Biochemist: A proline sits within a helix of our target, an Hpt domain-containing protein from Chachezhania.

The target sequence is: MIDWSRVDELRNEVCASDFTEVVDLFLEEVSDAIEILPRAAAQGELEQAMHFLKGSSASLGFRSFSVKCRNGEKMAAEGRASDIDLAELAIEFQRSKAAFLNGLGK

The starting nanobody is: QVQLVQSGGGLVQAGGSLRLSCAASVRLDSGYAMGWYRQAPGKQRELVADITSSGSTYYADSGKGRFTISRDNAKNTVYLQMNRLKPEDTAVYYCHALQLEGLSTEAWGQGTQVTVSS

How should I read the effects of replacements in this binder?

Structural biologist: Structures and outcomes alike are computed, not measured. Numbering runs sequentially along each chain, without an antibody scheme. Each design is built from and compared with the best so far, the reference.

Biochemist: Is the E101S design predicted to bind more tightly than the start?

Structural biologist: No, predicted binding is weaker. CDR3 loses a negative charge, but neither design is placed reliably on the target, so contacts cannot explain it.

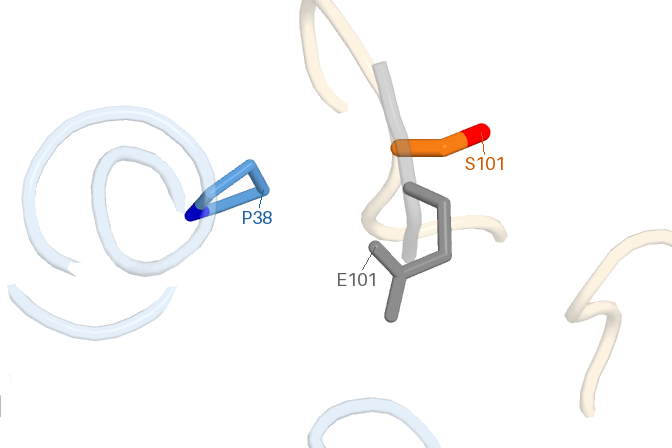
E101S near target P38, with the old binder laid onto the new pose, the old side chain gray, the new orange and target residues blue. These views use one predicted model apiece and draw its polar contacts as dashes; the text goes by what most predictions agree on, which may be fewer bonds.

Biochemist: Is S53Y likely to strengthen binding?

Structural biologist: No, it is predicted to weaken it. A small CDR2 serine becomes a bulky aromatic, and the docking remains too uncertain to interpret.

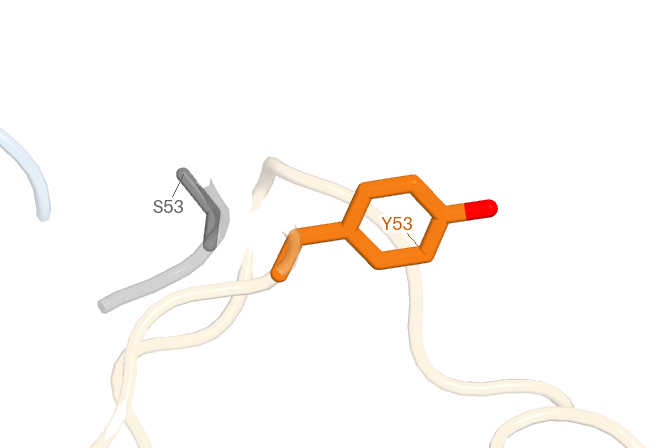
S53Y, with the old binder overlaid on the new pose.

Biochemist: Does Y58Q push modelled affinity up or down?

Structural biologist: Down. CDR2 trades a ring for a flexible amide, again with no dependable contacts to inspect.

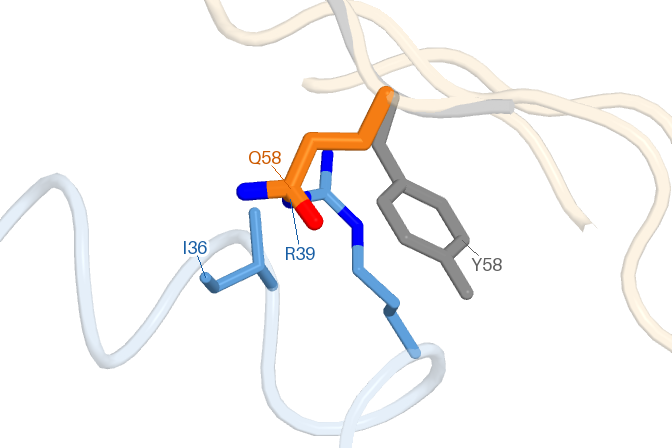
Y58Q overlaid near target I36 and R39.

Biochemist: Describe the change in predicted affinity from S56A.

Structural biologist: It falls. CDR2 loses a hydroxyl, whose role is unclear without a settled pose. The start remains the reference.

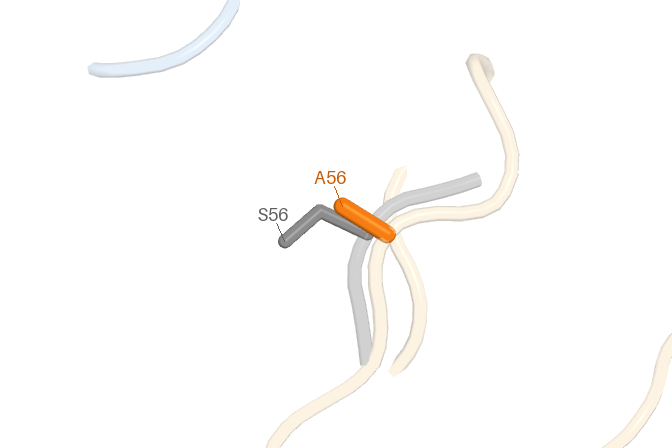
S56A, with the two binders overlaid.

Biochemist: Characterise the binding outcome of L103P.

Structural biologist: Greatly improved predicted binding, and this becomes the reference. The binder now docks credibly, although its P103 makes no consistent target contact. Proline restricts the backbone, so it may hold CDR3 in a suitable shape.

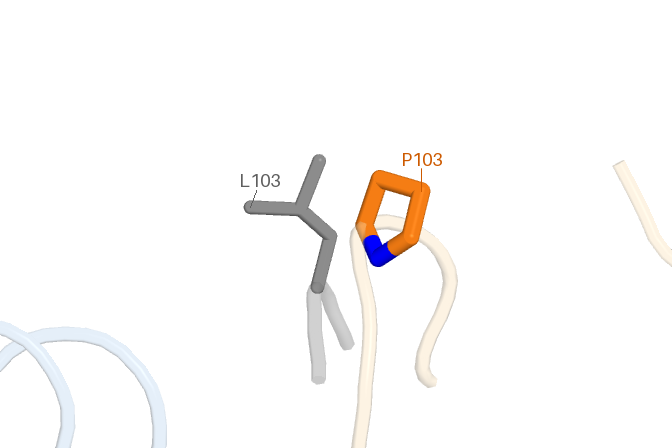
L103P in the binder's CDR3.

Biochemist: What does E101T do to affinity?

Structural biologist: It sharply reduces predicted affinity. Binder E101 forms a salt bridge with target K97, and with threonine the docking becomes uncertain. A short, neutral side chain probably cannot replace that charge pairing.

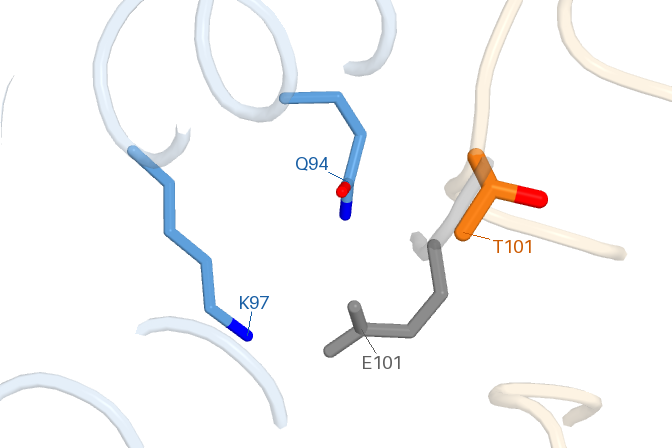
E101T beside target Q94 and K97.

Biochemist: Does the L98W design bind more tightly than the reference?

Structural biologist: Yes, in the prediction, and it is carried forward. In CDR3, leucine rests against target A90. Tryptophan reaches target E35, P38, L86, A87 and A90, and hydrogen-bonds to the backbone of I34 and E35. Its broad ring and NH seem suited to this largely nonpolar patch between helices. Elsewhere, binder H96 takes over from L47 against target P38, binder T105 meets target A87, and binder S56 loses its hydrogen bonds to target R39.

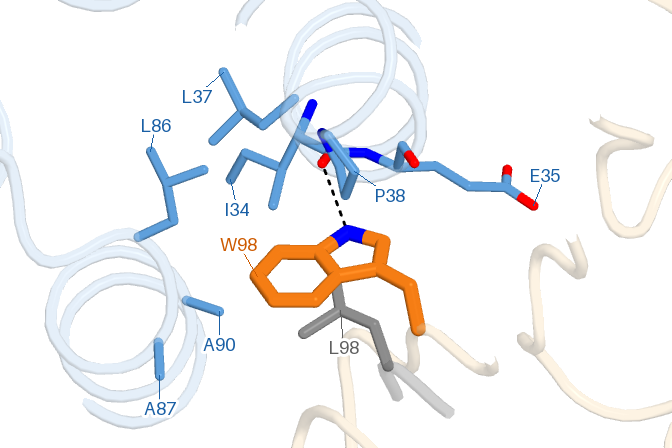
L98W among target I34, E35, P38, L86 and A90.

Biochemist: Is D50Y likely to strengthen binding?

Structural biologist: No, predicted binding is far weaker. D50 in the binder's CDR2 lies against target R39 and forms a salt bridge with it. Tyrosine removes the charge and adds bulk, either of which might explain why no reliable pose remains.

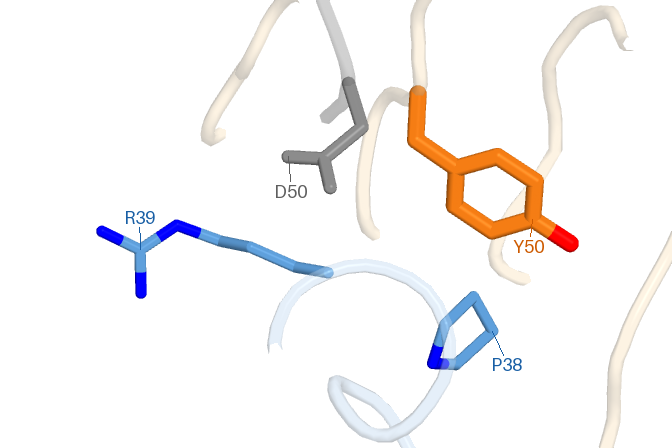
D50Y beside target P38 and R39.

Biochemist: In your view, does L100V move predicted affinity up or down?

Structural biologist: Neither, it seems, so leucine stays. Both CDR3 residues touch target I34 and E35, with valine exchanging target S31 for F93. The backbone hydrogen bond to target Q94 persists, suggesting an even trade between nonpolar side chains.

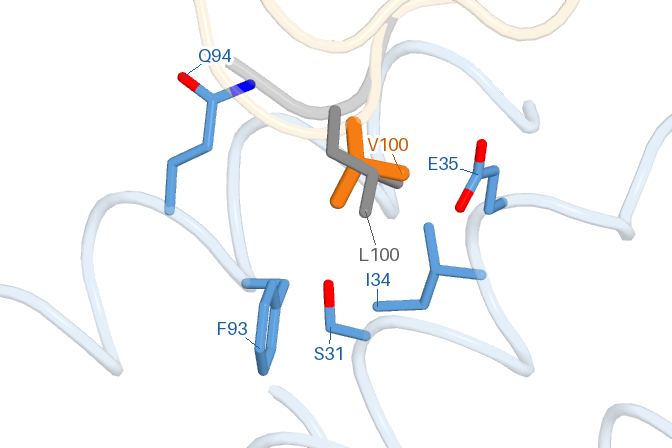
L100V among target S31, I34, E35, F93 and Q94.

Biochemist: How does predicted affinity change with D50R?

Structural biologist: It falls steeply. The acid paired with target R39 becomes a long, positive side chain, and the docking loses definition. Repulsion may contribute, but the lost salt bridge is what this shares with D50Y.

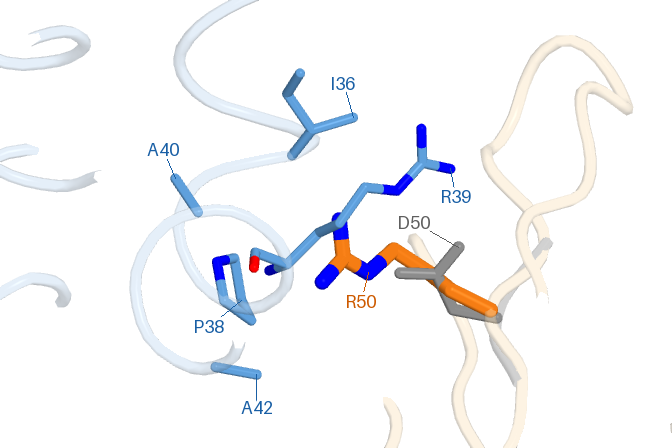
D50R laid onto the earlier pose, near target P38, R39 and A42.

Biochemist: Characterise the outcome of W98F.

Structural biologist: Impaired binding, as modelled. Phenylalanine still meets target E35, P38 and L86, but loses A87, A90 and the hydrogen bonds to the target backbone. Its smaller ring and missing NH could both matter.

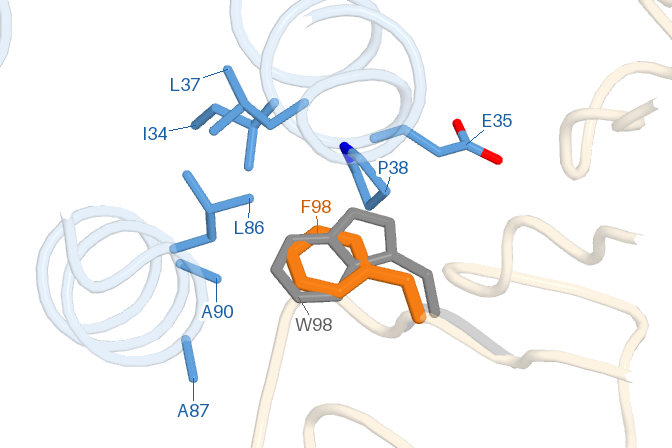
W98F among target E35, P38, L86, A87 and A90.

Biochemist: What does L100R do to affinity?

Structural biologist: It raises predicted affinity, giving a new reference. Arginine keeps leucine's contacts with target S31 and E35, gives up I34 and the backbone bond to Q94, and forms salt bridges with target E28 and D32. Its reach and positive charge appear to suit this acidic stretch of helix. Binder E101 also gains a hydrogen bond to target S31, as does the backbone of binder S56 to target R39.

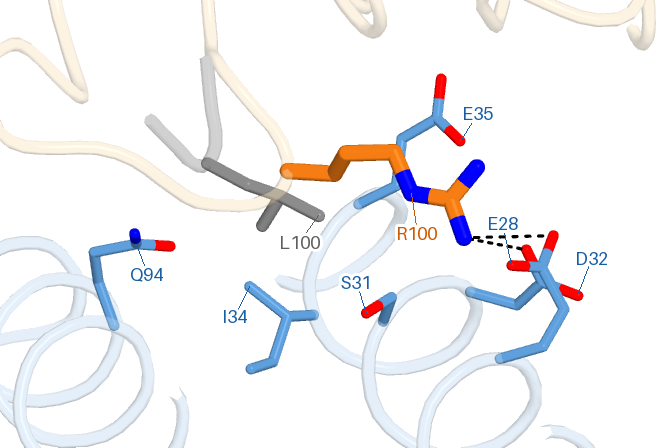
L100R near target E28, S31, D32 and E35.

Biochemist: Does the Y58N design bind more tightly?

Structural biologist: No, predicted binding is essentially unchanged, and tyrosine stays. It lies against target R39 and Q43, whereas asparagine keeps only R39. Binder S56 loses its bond to that arginine, but binder L47 and R100 pick up target R39 and I34 respectively, perhaps compensating.

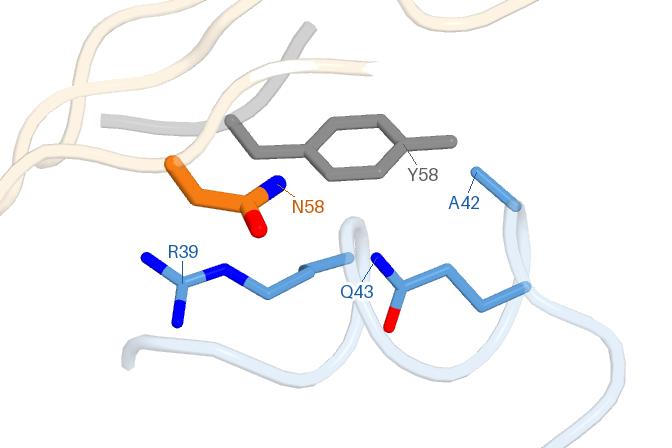
Y58N beside target R39, A42 and Q43.

Biochemist: With binder R100 in place, is W98F likely to strengthen binding?

Structural biologist: No, it is again expected to weaken it. Phenylalanine touches target I34, E35, P38 and L86, but lacks the hydrogen bonds and the contacts with L37, A87 and A90. A new contact between binder R100 and target I34 apparently cannot make up for that.

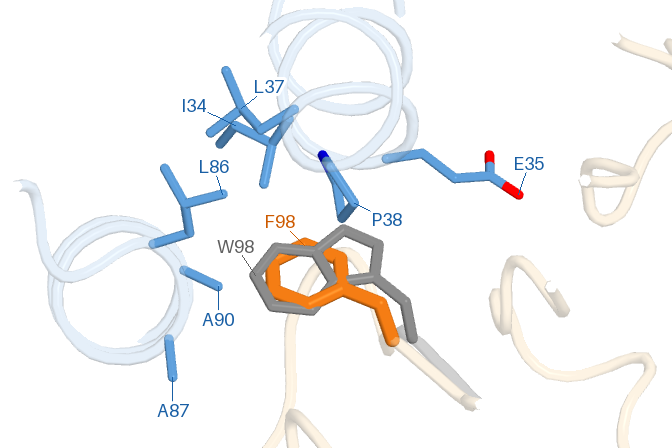
W98F among target I34, L37, P38, A87 and A90.

Biochemist: Which way does E101D push computed affinity?

Structural biologist: Neither way, so glutamate stays. Aspartate preserves the salt bridge to target K97 and the hydrogen bond to target S31. Alongside the serine and threonine results, this suggests that charge matters more than length.

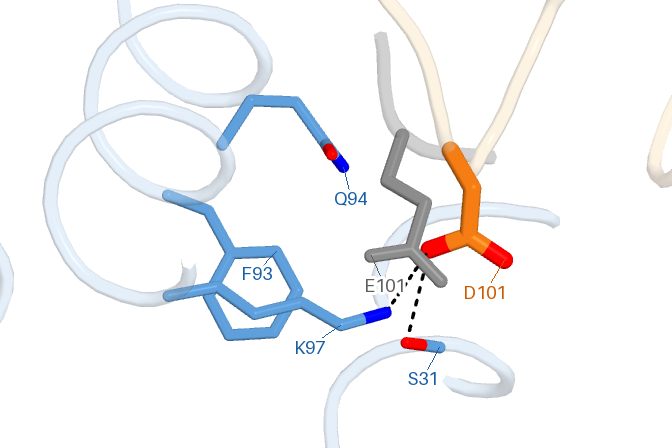
E101D near target S31, Q94 and K97.

Biochemist: Describe the change in predicted affinity from Y58I.

Structural biologist: It drops a long way. Isoleucine touches target R39 and Q43 just as tyrosine does, so the contacts do not explain it. Nor does losing the ring alone, since asparagine is tolerated.

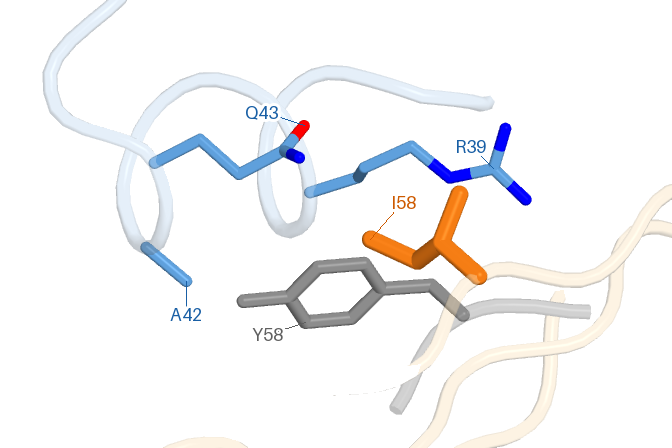
Y58I beside target R39, A42 and Q43.

Biochemist: How would you characterise Y32V?

Structural biologist: Unchanged predicted binding, and it is not kept. Either residue at this CDR1 position only grazes target E35. Hydrogen bonds shift elsewhere: binder R100 gains one to target Q94, while binder W98 and E101 lose theirs to target E35 and S31 respectively.

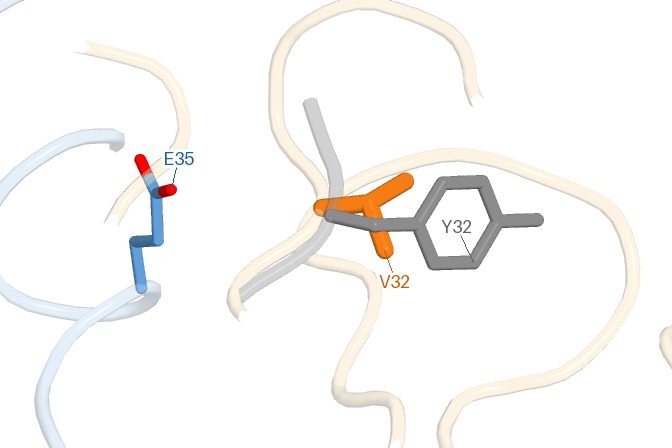
Y32V near target E35.

Biochemist: What does W98L do to affinity?

Structural biologist: It reduces predicted affinity. Leucine only brushes target I34, E35 and A90, without tryptophan's hydrogen bonds, and probably underfills the patch. Binder T52 and H96 also lose their contacts with target E35 and P38, despite some gains elsewhere.

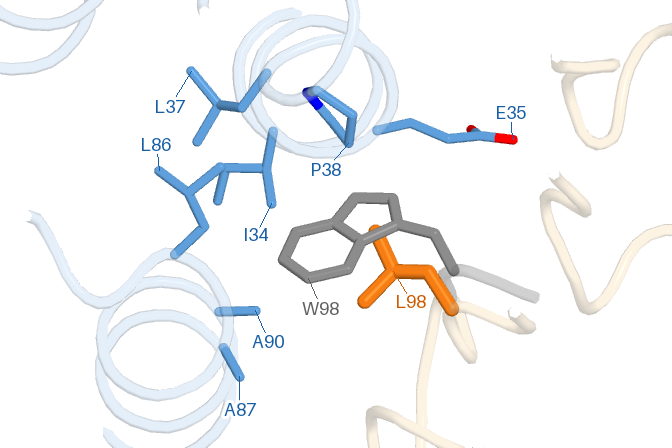
W98L among target I34, E35, P38, L86 and A90.

Biochemist: Does the T105K design bind more tightly than the reference?

Structural biologist: No, modelled binding is about the same, so threonine stays. It skims target A87, A90 and I91 from CDR3. Lysine sits more fully against A87 and A90, but its charge finds no salt bridge, which may limit any benefit.

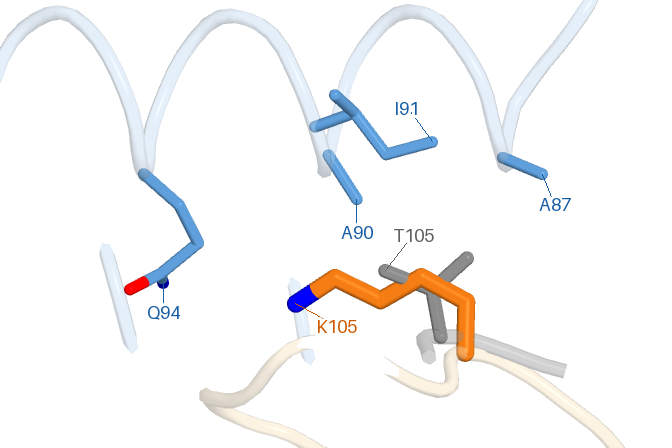
T105K near target A87, A90 and I91.

Biochemist: Which design comes out best overall?

Structural biologist: The one combining L103P, L98W and L100R. Its predicted binding is far better than the start's, with moderate confidence in the interface.

Its sequence is: QVQLVQSGGGLVQAGGSLRLSCAASVRLDSGYAMGWYRQAPGKQRELVADITSSGSTYYADSGKGRFTISRDNAKNTVYLQMNRLKPEDTAVYYCHAWQREGPSTEAWGQGTQVTVSS

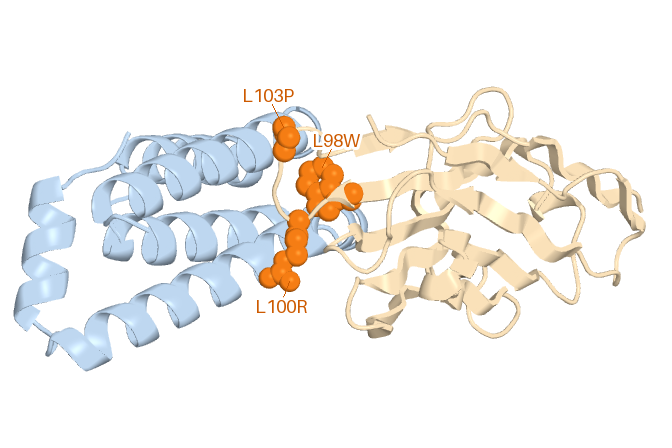
The whole complex, with the target pale blue, the binder pale orange, and the side chains from L98W, L100R and L103P as orange spheres.

Biochemist: What does this target want from a binder?

Structural biologist: The predictions favor a large aromatic anchor surrounded by matched charges. Tryptophan at binder position 98 covers the patch around target P38, L86 and A90 while hydrogen-bonding to the backbone. Binder R100 pairs with target E28 and D32, binder D50 with target R39, and either acid at binder position 101 with target K97. Binder P103 seems to help through loop shape, while CDR2 adds support, with T52 and S53 against target E35, and Y58 against target R39 and Q43.

In the binder, the predictions argue against shrinking W98, removing the acid at 50 or 101, or placing isoleucine at 58, where asparagine is tolerated. The replacements tried at the peripheral positions 32 and 105 make little difference.